# Fitting a nanobody to a mixed surface on a YdhG-like protein

A surface that mixes greasy and polar groups poses an awkward problem: a binder must cover the hydrocarbon without stranding hydrogen-bonding groups away from water. This site, on a YdhG-like domain-containing protein from Actinomycetota, set aromatic rings and a methionine among glycine-containing loops and basic side chains.

Target sequence: MWPPCLATRGWSCQNYVVAKNEVDAYLAGCPQPQRSTLQALRASIKKILPDAEETIYYGVPAYKVEGRGVAGFASFKKHCSYFPMSGSVLVQLPNELAAFVTTKGALQFPIDKPLSHILVKKLIKTRLAEIPSKGR

Starting nanobody: EVQLVESGGGVVQPGRSLRLSCAASGFTISDYLMHWVRQAPGKGLEWIGWILTEGEIIYNPSLKSLVTISRDDSTNTLYLQMNSLRAEDTAIYYCARALDNFIDAESAYWGKGTLVTVSS

Predicted complex (target, then binder):
Amino acid sequence: MWPPCLATRGWSCQNYVVAKNEVDAYLAGCPQPQRSTLQALRASIKKILPDAEETIYYGVPAYKVEGRGVAGFASFKKHCSYFPMSGSVLVQLPNELAAFVTTKGALQFPIDKPLSHILVKKLIKTRLAEIPSKGR
Amino acid sequence: EVQLVESGGGVVQPGRSLRLSCAASGFTISDYLMHWVRQAPGKGLEWIGWILTEGEIIYNPSLKSLVTISRDDSTNTLYLQMNSLRAEDTAIYYCARALDNFIDAESAYWGKGTLVTVSS
Repeated sequence: MWPPCLATRGWSCQNYVVAKNEVDAYLAGCPQPQRSTLQALRASIKKILPDAEETIYYGVPAYKVEGRGVAGFASFKKHCSYFPMSGSVLVQLPNELAAFVTTKGALQFPIDKPLSHILVKKLIKTRLAEIPSKGR
Repeated sequence: EVQLVESGGGVVQPGRSLRLSCAASGFTISDYLMHWVRQAPGKGLEWIGWILTEGEIIYNPSLKSLVTISRDDSTNTLYLQMNSLRAEDTAIYYCARALDNFIDAESAYWGKGTLVTVSS
């Protein structure tokens, strides 16, 4: 059974059972050095978003605030990726991201060089500023 | 108009292979996150995997050894190769596009689905 809301066809959130330690299991399955690198990213995200829901969302660790995706990440063979959960976050930080490879929805970083806590904080704050805080 | 049309389903015997296609129109397939999802009779939706705009693929770990996702940008088509099919792989198979260019399954365009029946 797969995680909460996939709403495009009137599909309601299935009652996704979020297994405790699903993100632990994801990281345990990552090769080194990606595992250590992503463990550092996880620690940064949890420090910035201590109350966010930590879950596996479409096969990757993701962090939700009030049902909205705010951050996620994945391990790949030749890089790690940070997902801002928005197509408009990365374009707002051109100077901070000048040394990185980016796509519309992914920030690539080396398998052995964690993103700095300061950069992760900027990415998350930029995303949070996009999310309406009322009127839904 | 965004359209996704799955094809390639049908009745196959266990142990056989099948390749599903998803023809996309109204958008460039490499500009969006694309998914394969399936629904077995009487069960909820099960994601199969998704492909990032840069071409990296994330699979459902339980299906990783059984499926391969690929994308042909020149024909604007997403593929799902399935091998060693079993009766439990009987399902309607859907392709879907994220509404925006990011990982958020809250909003996606879906195809009509294609039925795969694995039966001896």

All structures and binding changes were computed, not measured, with outcomes reflecting how a structure prediction model scored each interface. Each trial modified the best design so far, called the reference. Numbering is sequential along each chain and follows no antibody scheme.

## 1. E106F

E106F, in CDR3, left the score about level and was not kept. The glutamate had only grazed target Cys5. In a shifted pose, the phenylalanine merely brushed target Trp2, Leu6 and Tyr58, apparently finding nowhere to bury its ring.

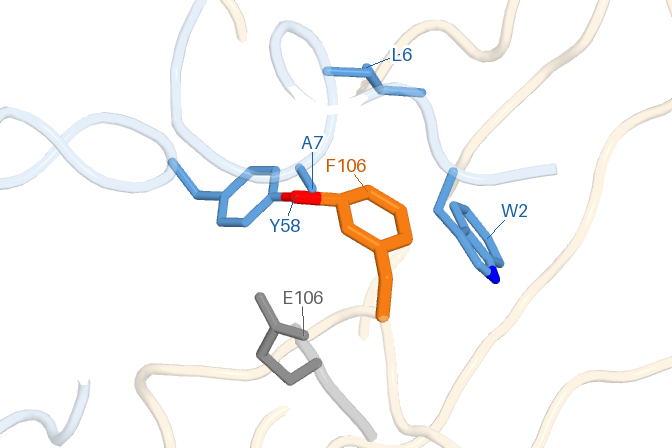
E106F near target Trp2, Leu6 and Tyr58, with the old binder overlaid on the new pose (old side chain gray, new orange, target residues blue). Only one of the repeated predictions is pictured each time, with dashes for its possible hydrogen bonds; the discussion ignores those that don't recur across predictions.

## 2. A108F

The calculation was indifferent to A108F, also in CDR3, so alanine stayed. Although the pose moved, neither side chain made lasting contact with the target.

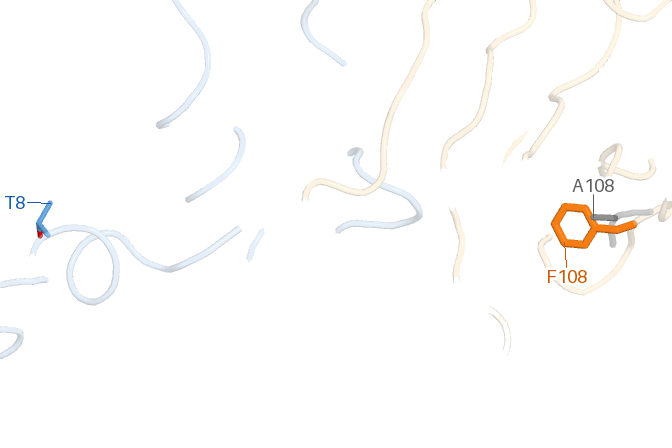
A108F beside target Thr8.

## 3. I58V and A105L

I58V in CDR2 with A105L in CDR3 was superior by the score and became the reference. Valine kept isoleucine's packing against target Gly59, Val60 and Phe76. Leu105 still rested on target Tyr58 but lacked alanine's packing and backbone hydrogen bond with target Tyr57. The pose shifted, and these contacts did not explain the gain.

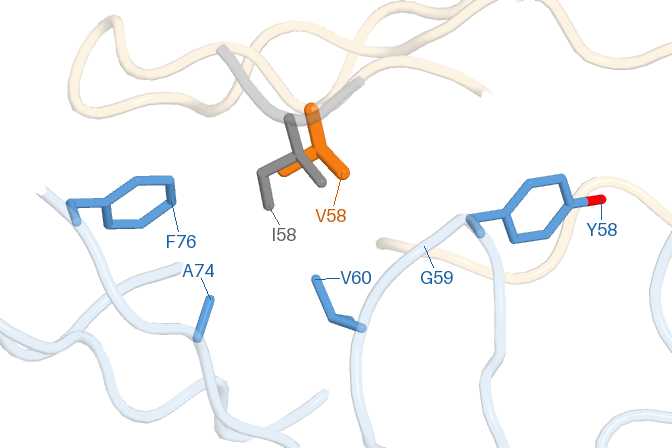
I58V among target Tyr58, Gly59, Val60 and Phe76.

## 4. T53S and A108S

T53S in CDR2 and A108S in CDR3 made little predicted difference and were dropped. Ser53 lay against target Thr103 where threonine had formed a hydrogen bond, suggesting that this bond was dispensable. Binder position 108 remained unengaged.

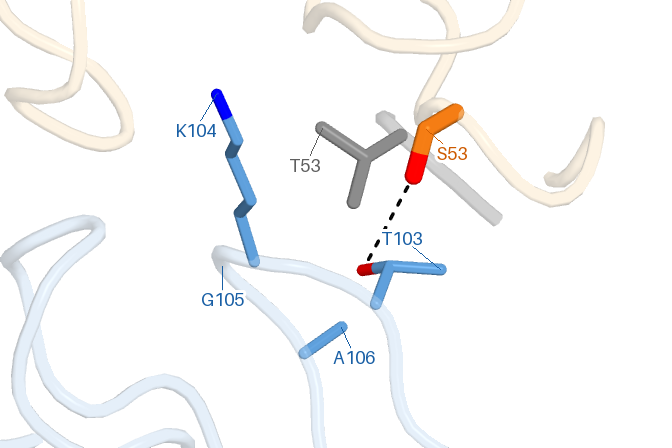
T53S beside the target loop from Thr103 to Ala106.

## 5. L33F and V58I

L33F in CDR1, together with V58I, was favored by the calculation, and both were carried forward. Leu33 had lacked a stable partner, whereas the larger phenylalanine reached target Phe83 and Gly105. The restored Ile58 touched the same residues as valine. The new aromatic packing was the likelier cause, though neither mutation was tested alone.

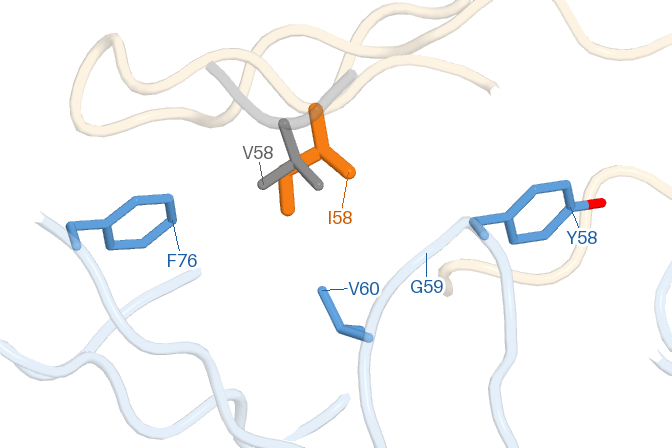
V58I with target Tyr58, Gly59, Val60 and Phe76.

## 6. A98E

A98E, in CDR3, was far superior by the score and gave the next reference. Alanine had made no consistent contact, while glutamate lay against target Tyr57 and hydrogen-bonded to it. Glutamate plausibly suited this spot because its methylenes can cover a ring while its carboxylate accepts a hydrogen bond.

The surroundings also rearranged: binder Trp50 gained packing against that tyrosine, binder Asp104 lost its hydrogen bond to it, and binder Ile103 left target Tyr58 and Met85.

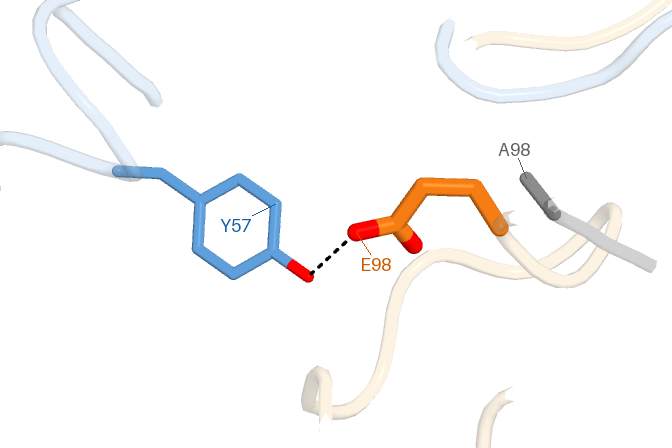
A98E beside target Tyr57.

## 7. E54D and I103L

Pairing E54D in CDR2 with I103L in CDR3 produced a near tie, and the reference stood. In a shifted pose, the shorter Asp54 kept a hydrogen bond to target Gln108, lost those to His79 and Ser81, and bonded through its backbone to target Thr103. Leu103 traded a backbone bond to target Lys64 for packing against Tyr57, Tyr58 and Met85. Gains and losses may have cancelled.

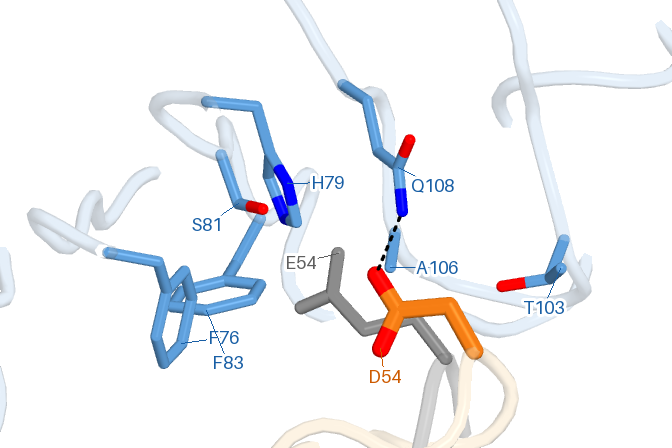
E54D among target His79, Ser81, Thr103 and Gln108.

## 8. E98S

E98S was strongly disfavored by the calculation, so glutamate remained. Serine lost hold of target Tyr57, as did binder Trp50 and Phe102. With alanine and serine both faring poorly, this CDR3 position seemed to need reach, which a short polar group could not supply.

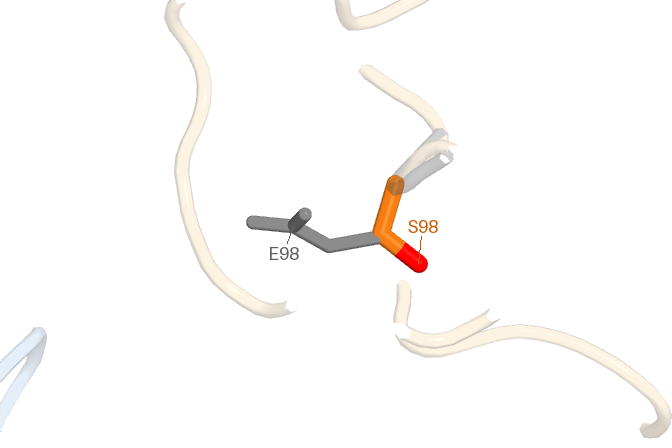
E98S with the old binder overlaid on the new pose and no target residue near enough to draw.

## 9. F33Y and E54D

F33Y combined with E54D was expected to hurt binding and was set aside. Tyr33 hydrogen-bonded to the backbone of target Gly105 but lost the packing against Phe83. Asp54 again gave up target His79 and Ser81. Since aspartate had been tolerated in trial 7, suspicion fell on the added hydroxyl, although I103L could have masked a cost there.

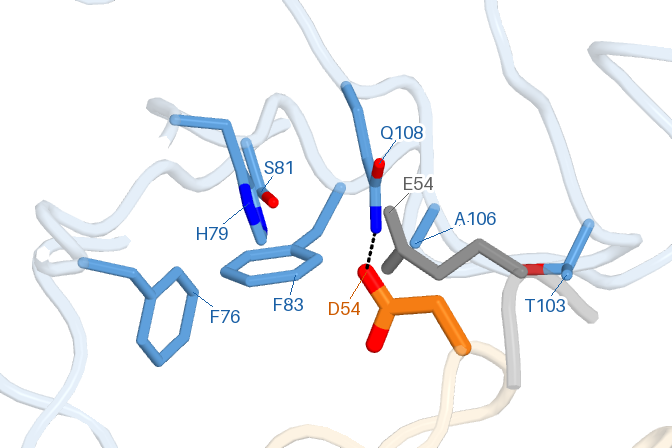
E54D with target His79, Ser81, Thr103, Ala106 and Gln108.

## 10. D100N and F102E

The CDR3 mutations D100N and F102E were expected to help binding and entered the reference. Asp100 had only skimmed the target, whereas Asn100 settled against target Ser86 and hydrogen-bonded to the Gly87 backbone. Phe102 had leaned on target Tyr57 and Met85; Glu102 instead formed salt bridges with target Arg68 and Arg127.

Meanwhile, binder Ile103 gained packing against target Tyr57 and Phe83, and binder Phe33 lost touch with the latter. The benefit could have come from the new polar contacts or from repacking once the ring was gone.

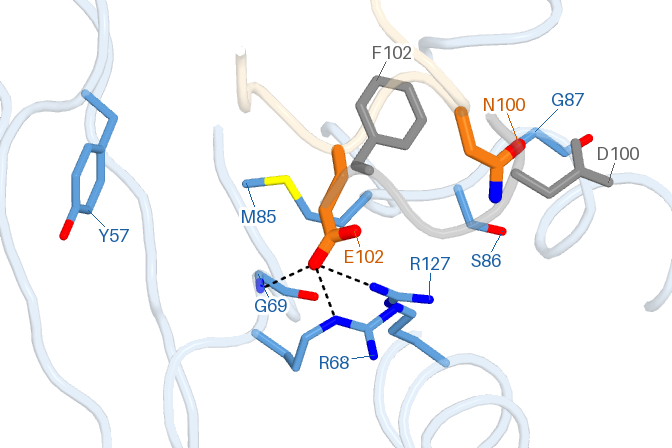
F102E and D100N with target Tyr57, Arg68, Met85, Ser86, Gly87 and Arg127.

## 11. Y59F

Y59F, in CDR2, was neutral by the score and was not adopted. Neither ring engaged the target steadily, so removing the hydroxyl presumably changed little.

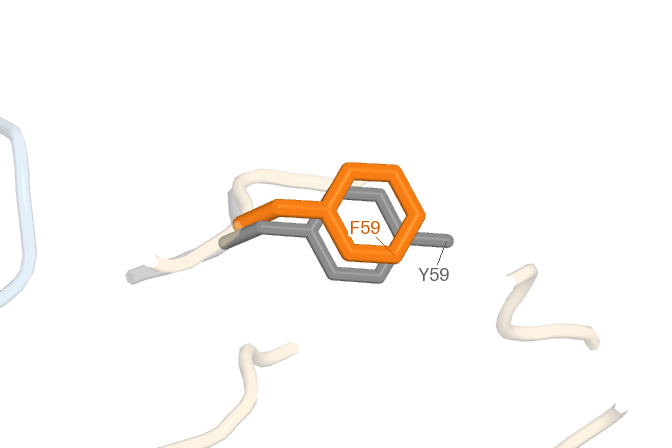
Y59F, with no target residue close enough to show.

## 12. N101V

The calculation heavily disfavored N101V in CDR3, and asparagine was retained. Valine kept the contact with target Gly105 and added packing and a backbone hydrogen bond with Ser86. However, binder Asn100 lost its packing against that serine and a hydrogen bond to target Gly87. Valine branches close to the backbone and may have distorted the loop at its neighbor's expense.

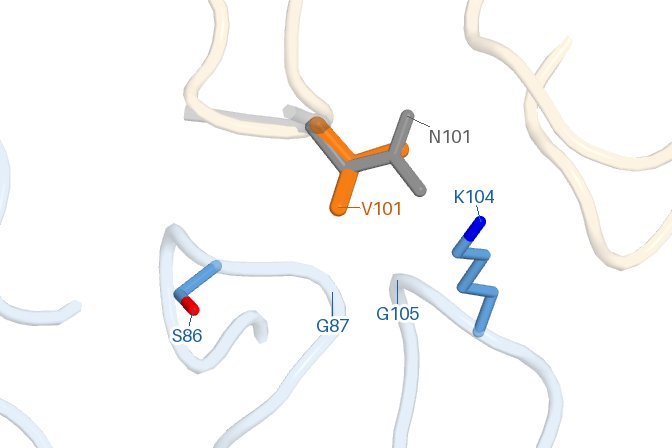
N101V among target Ser86, Gly87, Lys104 and Gly105.

## 13. E102G

E102G scored about the same as the reference, which stayed in place. The pose shifted, the salt bridges to target Arg68 and Arg127 vanished, and glycine only brushed target Met85 and Ser86. Those charge pairs apparently added little, perhaps because exposed charges are already well solvated.

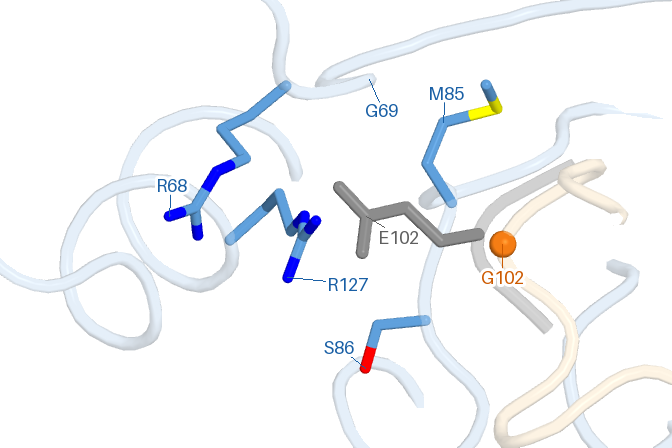
E102G with target Arg68, Met85, Ser86 and Arg127.

## 14. D31W and E56Y

D31W in CDR1 plus E56Y in CDR2 was inferior by the score and was discarded. Asp31 had rested against target Lys104, which tryptophan hardly reached. Tyr56 met target Phe76 and His79 just as glutamate had, while binder Thr53 lost its hold on target Gly105. Removing an acid beside a lysine may have mattered, but the two mutations were not separated.

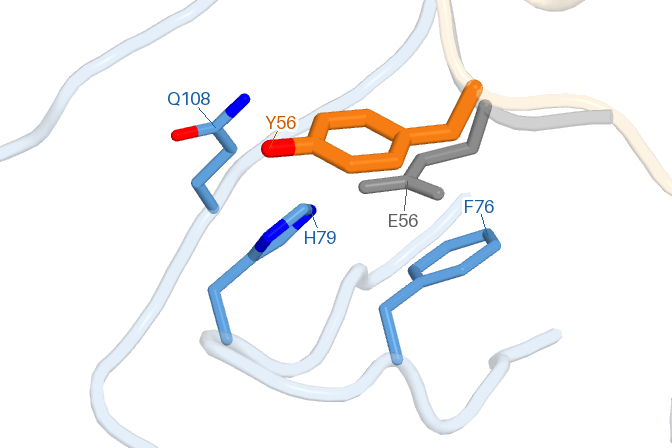
E56Y near target Phe76, His79 and Gln108.

## 15. N101V and I103L

N101V with I103L was expected to hurt binding greatly, and neither was kept. Val101 touched target Ser86 instead of Gly105, and binder Asn100 suffered the same losses as in trial 12. Leu103 retained target Tyr57 and Met85 but not Tyr58, Val60 or Phe83. Valine alone had caused a large drop, so leucine's share remained unclear.

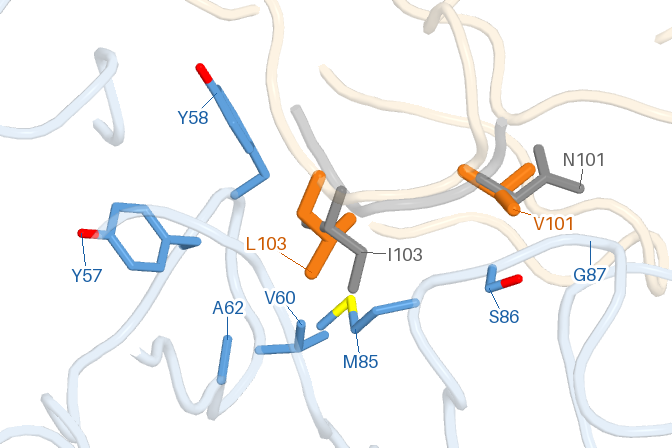
I103L and N101V with target Tyr57, Tyr58, Val60, Met85 and Ser86.

## 16. N100D and E102A

N100D and E102A came out roughly even with the reference and did not replace it. Asp100 preserved the hydrogen bonds to target Gly87, while Ala102 exchanged the salt bridges for contact with target Met85. Neither residue introduced in trial 10 therefore looked essential, which pointed to the removal of Phe102 as the likely source of that gain.

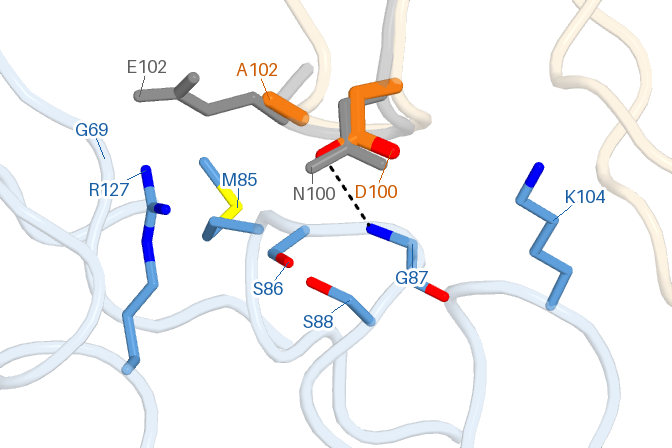
E102A and N100D near target Met85, Ser86, Gly87 and Arg127.

## 17. E102Q

E102Q was expected neither to help nor to hurt, leaving the reference unchanged. The uncharged glutamine lay against target Met85 instead of pairing with the arginines, again suggesting that charge was optional here.

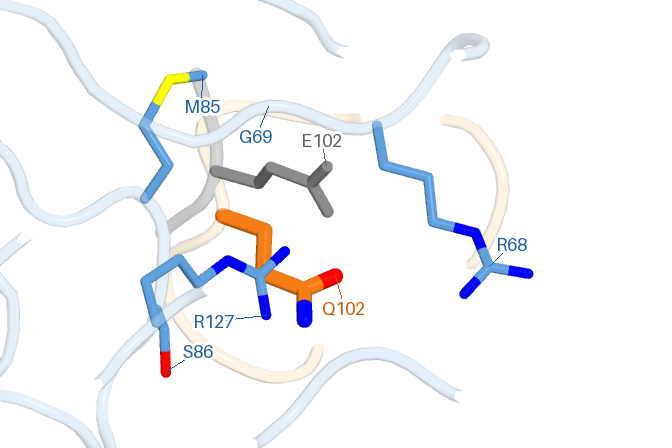
E102Q among target Arg68, Met85, Ser86 and Arg127.

## The best design and what the target wants

The design from trial 10 ranked best, carrying L33F, A98E, D100N, F102E and A105L. It was far superior to the start by the score, and its interface was predicted with confidence.

Final nanobody: EVQLVESGGGVVQPGRSLRLSCAASGFTISDYFMHWVRQAPGKGLEWIGWILTEGEIIYNPSLKSLVTISRDDSTNTLYLQMNSLRAEDTAIYYCARELNNEIDLESAYWGKGTLVTVSS

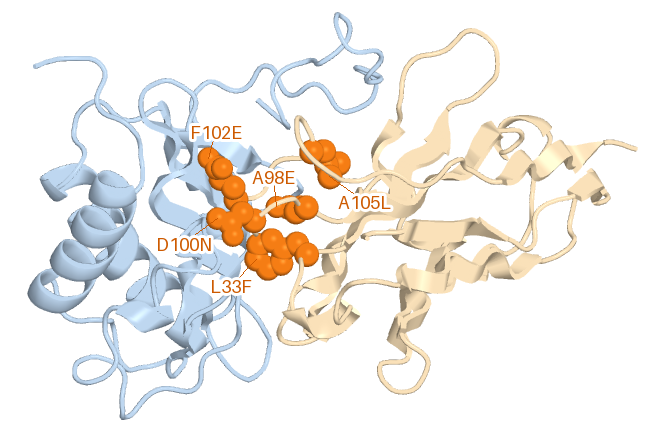
The final complex, with the target pale blue, the binder pale orange and side chains that differ from the start as orange spheres.

The clearest predicted preferences lay in CDR3: glutamate at 98, long enough to hydrogen-bond to target Tyr57, and asparagine at 101, beside target Gly105. Binder position 100 reached the backbone of target Gly87 as either asparagine or aspartate, and position 102 accepted small or polar residues.

Hydrophobic side chains carried much of the remaining modelled interface. Binder Ile103 covered target Tyr57, Tyr58, Val60, Phe83 and Met85. Binder Trp47, Trp50 and Leu105 gathered around target Tyr58, and binder Leu52 and Ile58 met target Phe76. Phenylalanine at binder position 33 was favored too, though, like Leu105, only in paired mutations.

The predictions argued against short side chains at 98 and valine at 101 and, less directly, against phenylalanine at 102 and the pairs F33Y/E54D and D31W/E56Y. They gave no reward for added rings at 106 or 108, and little apparent reward for salt bridges from 102.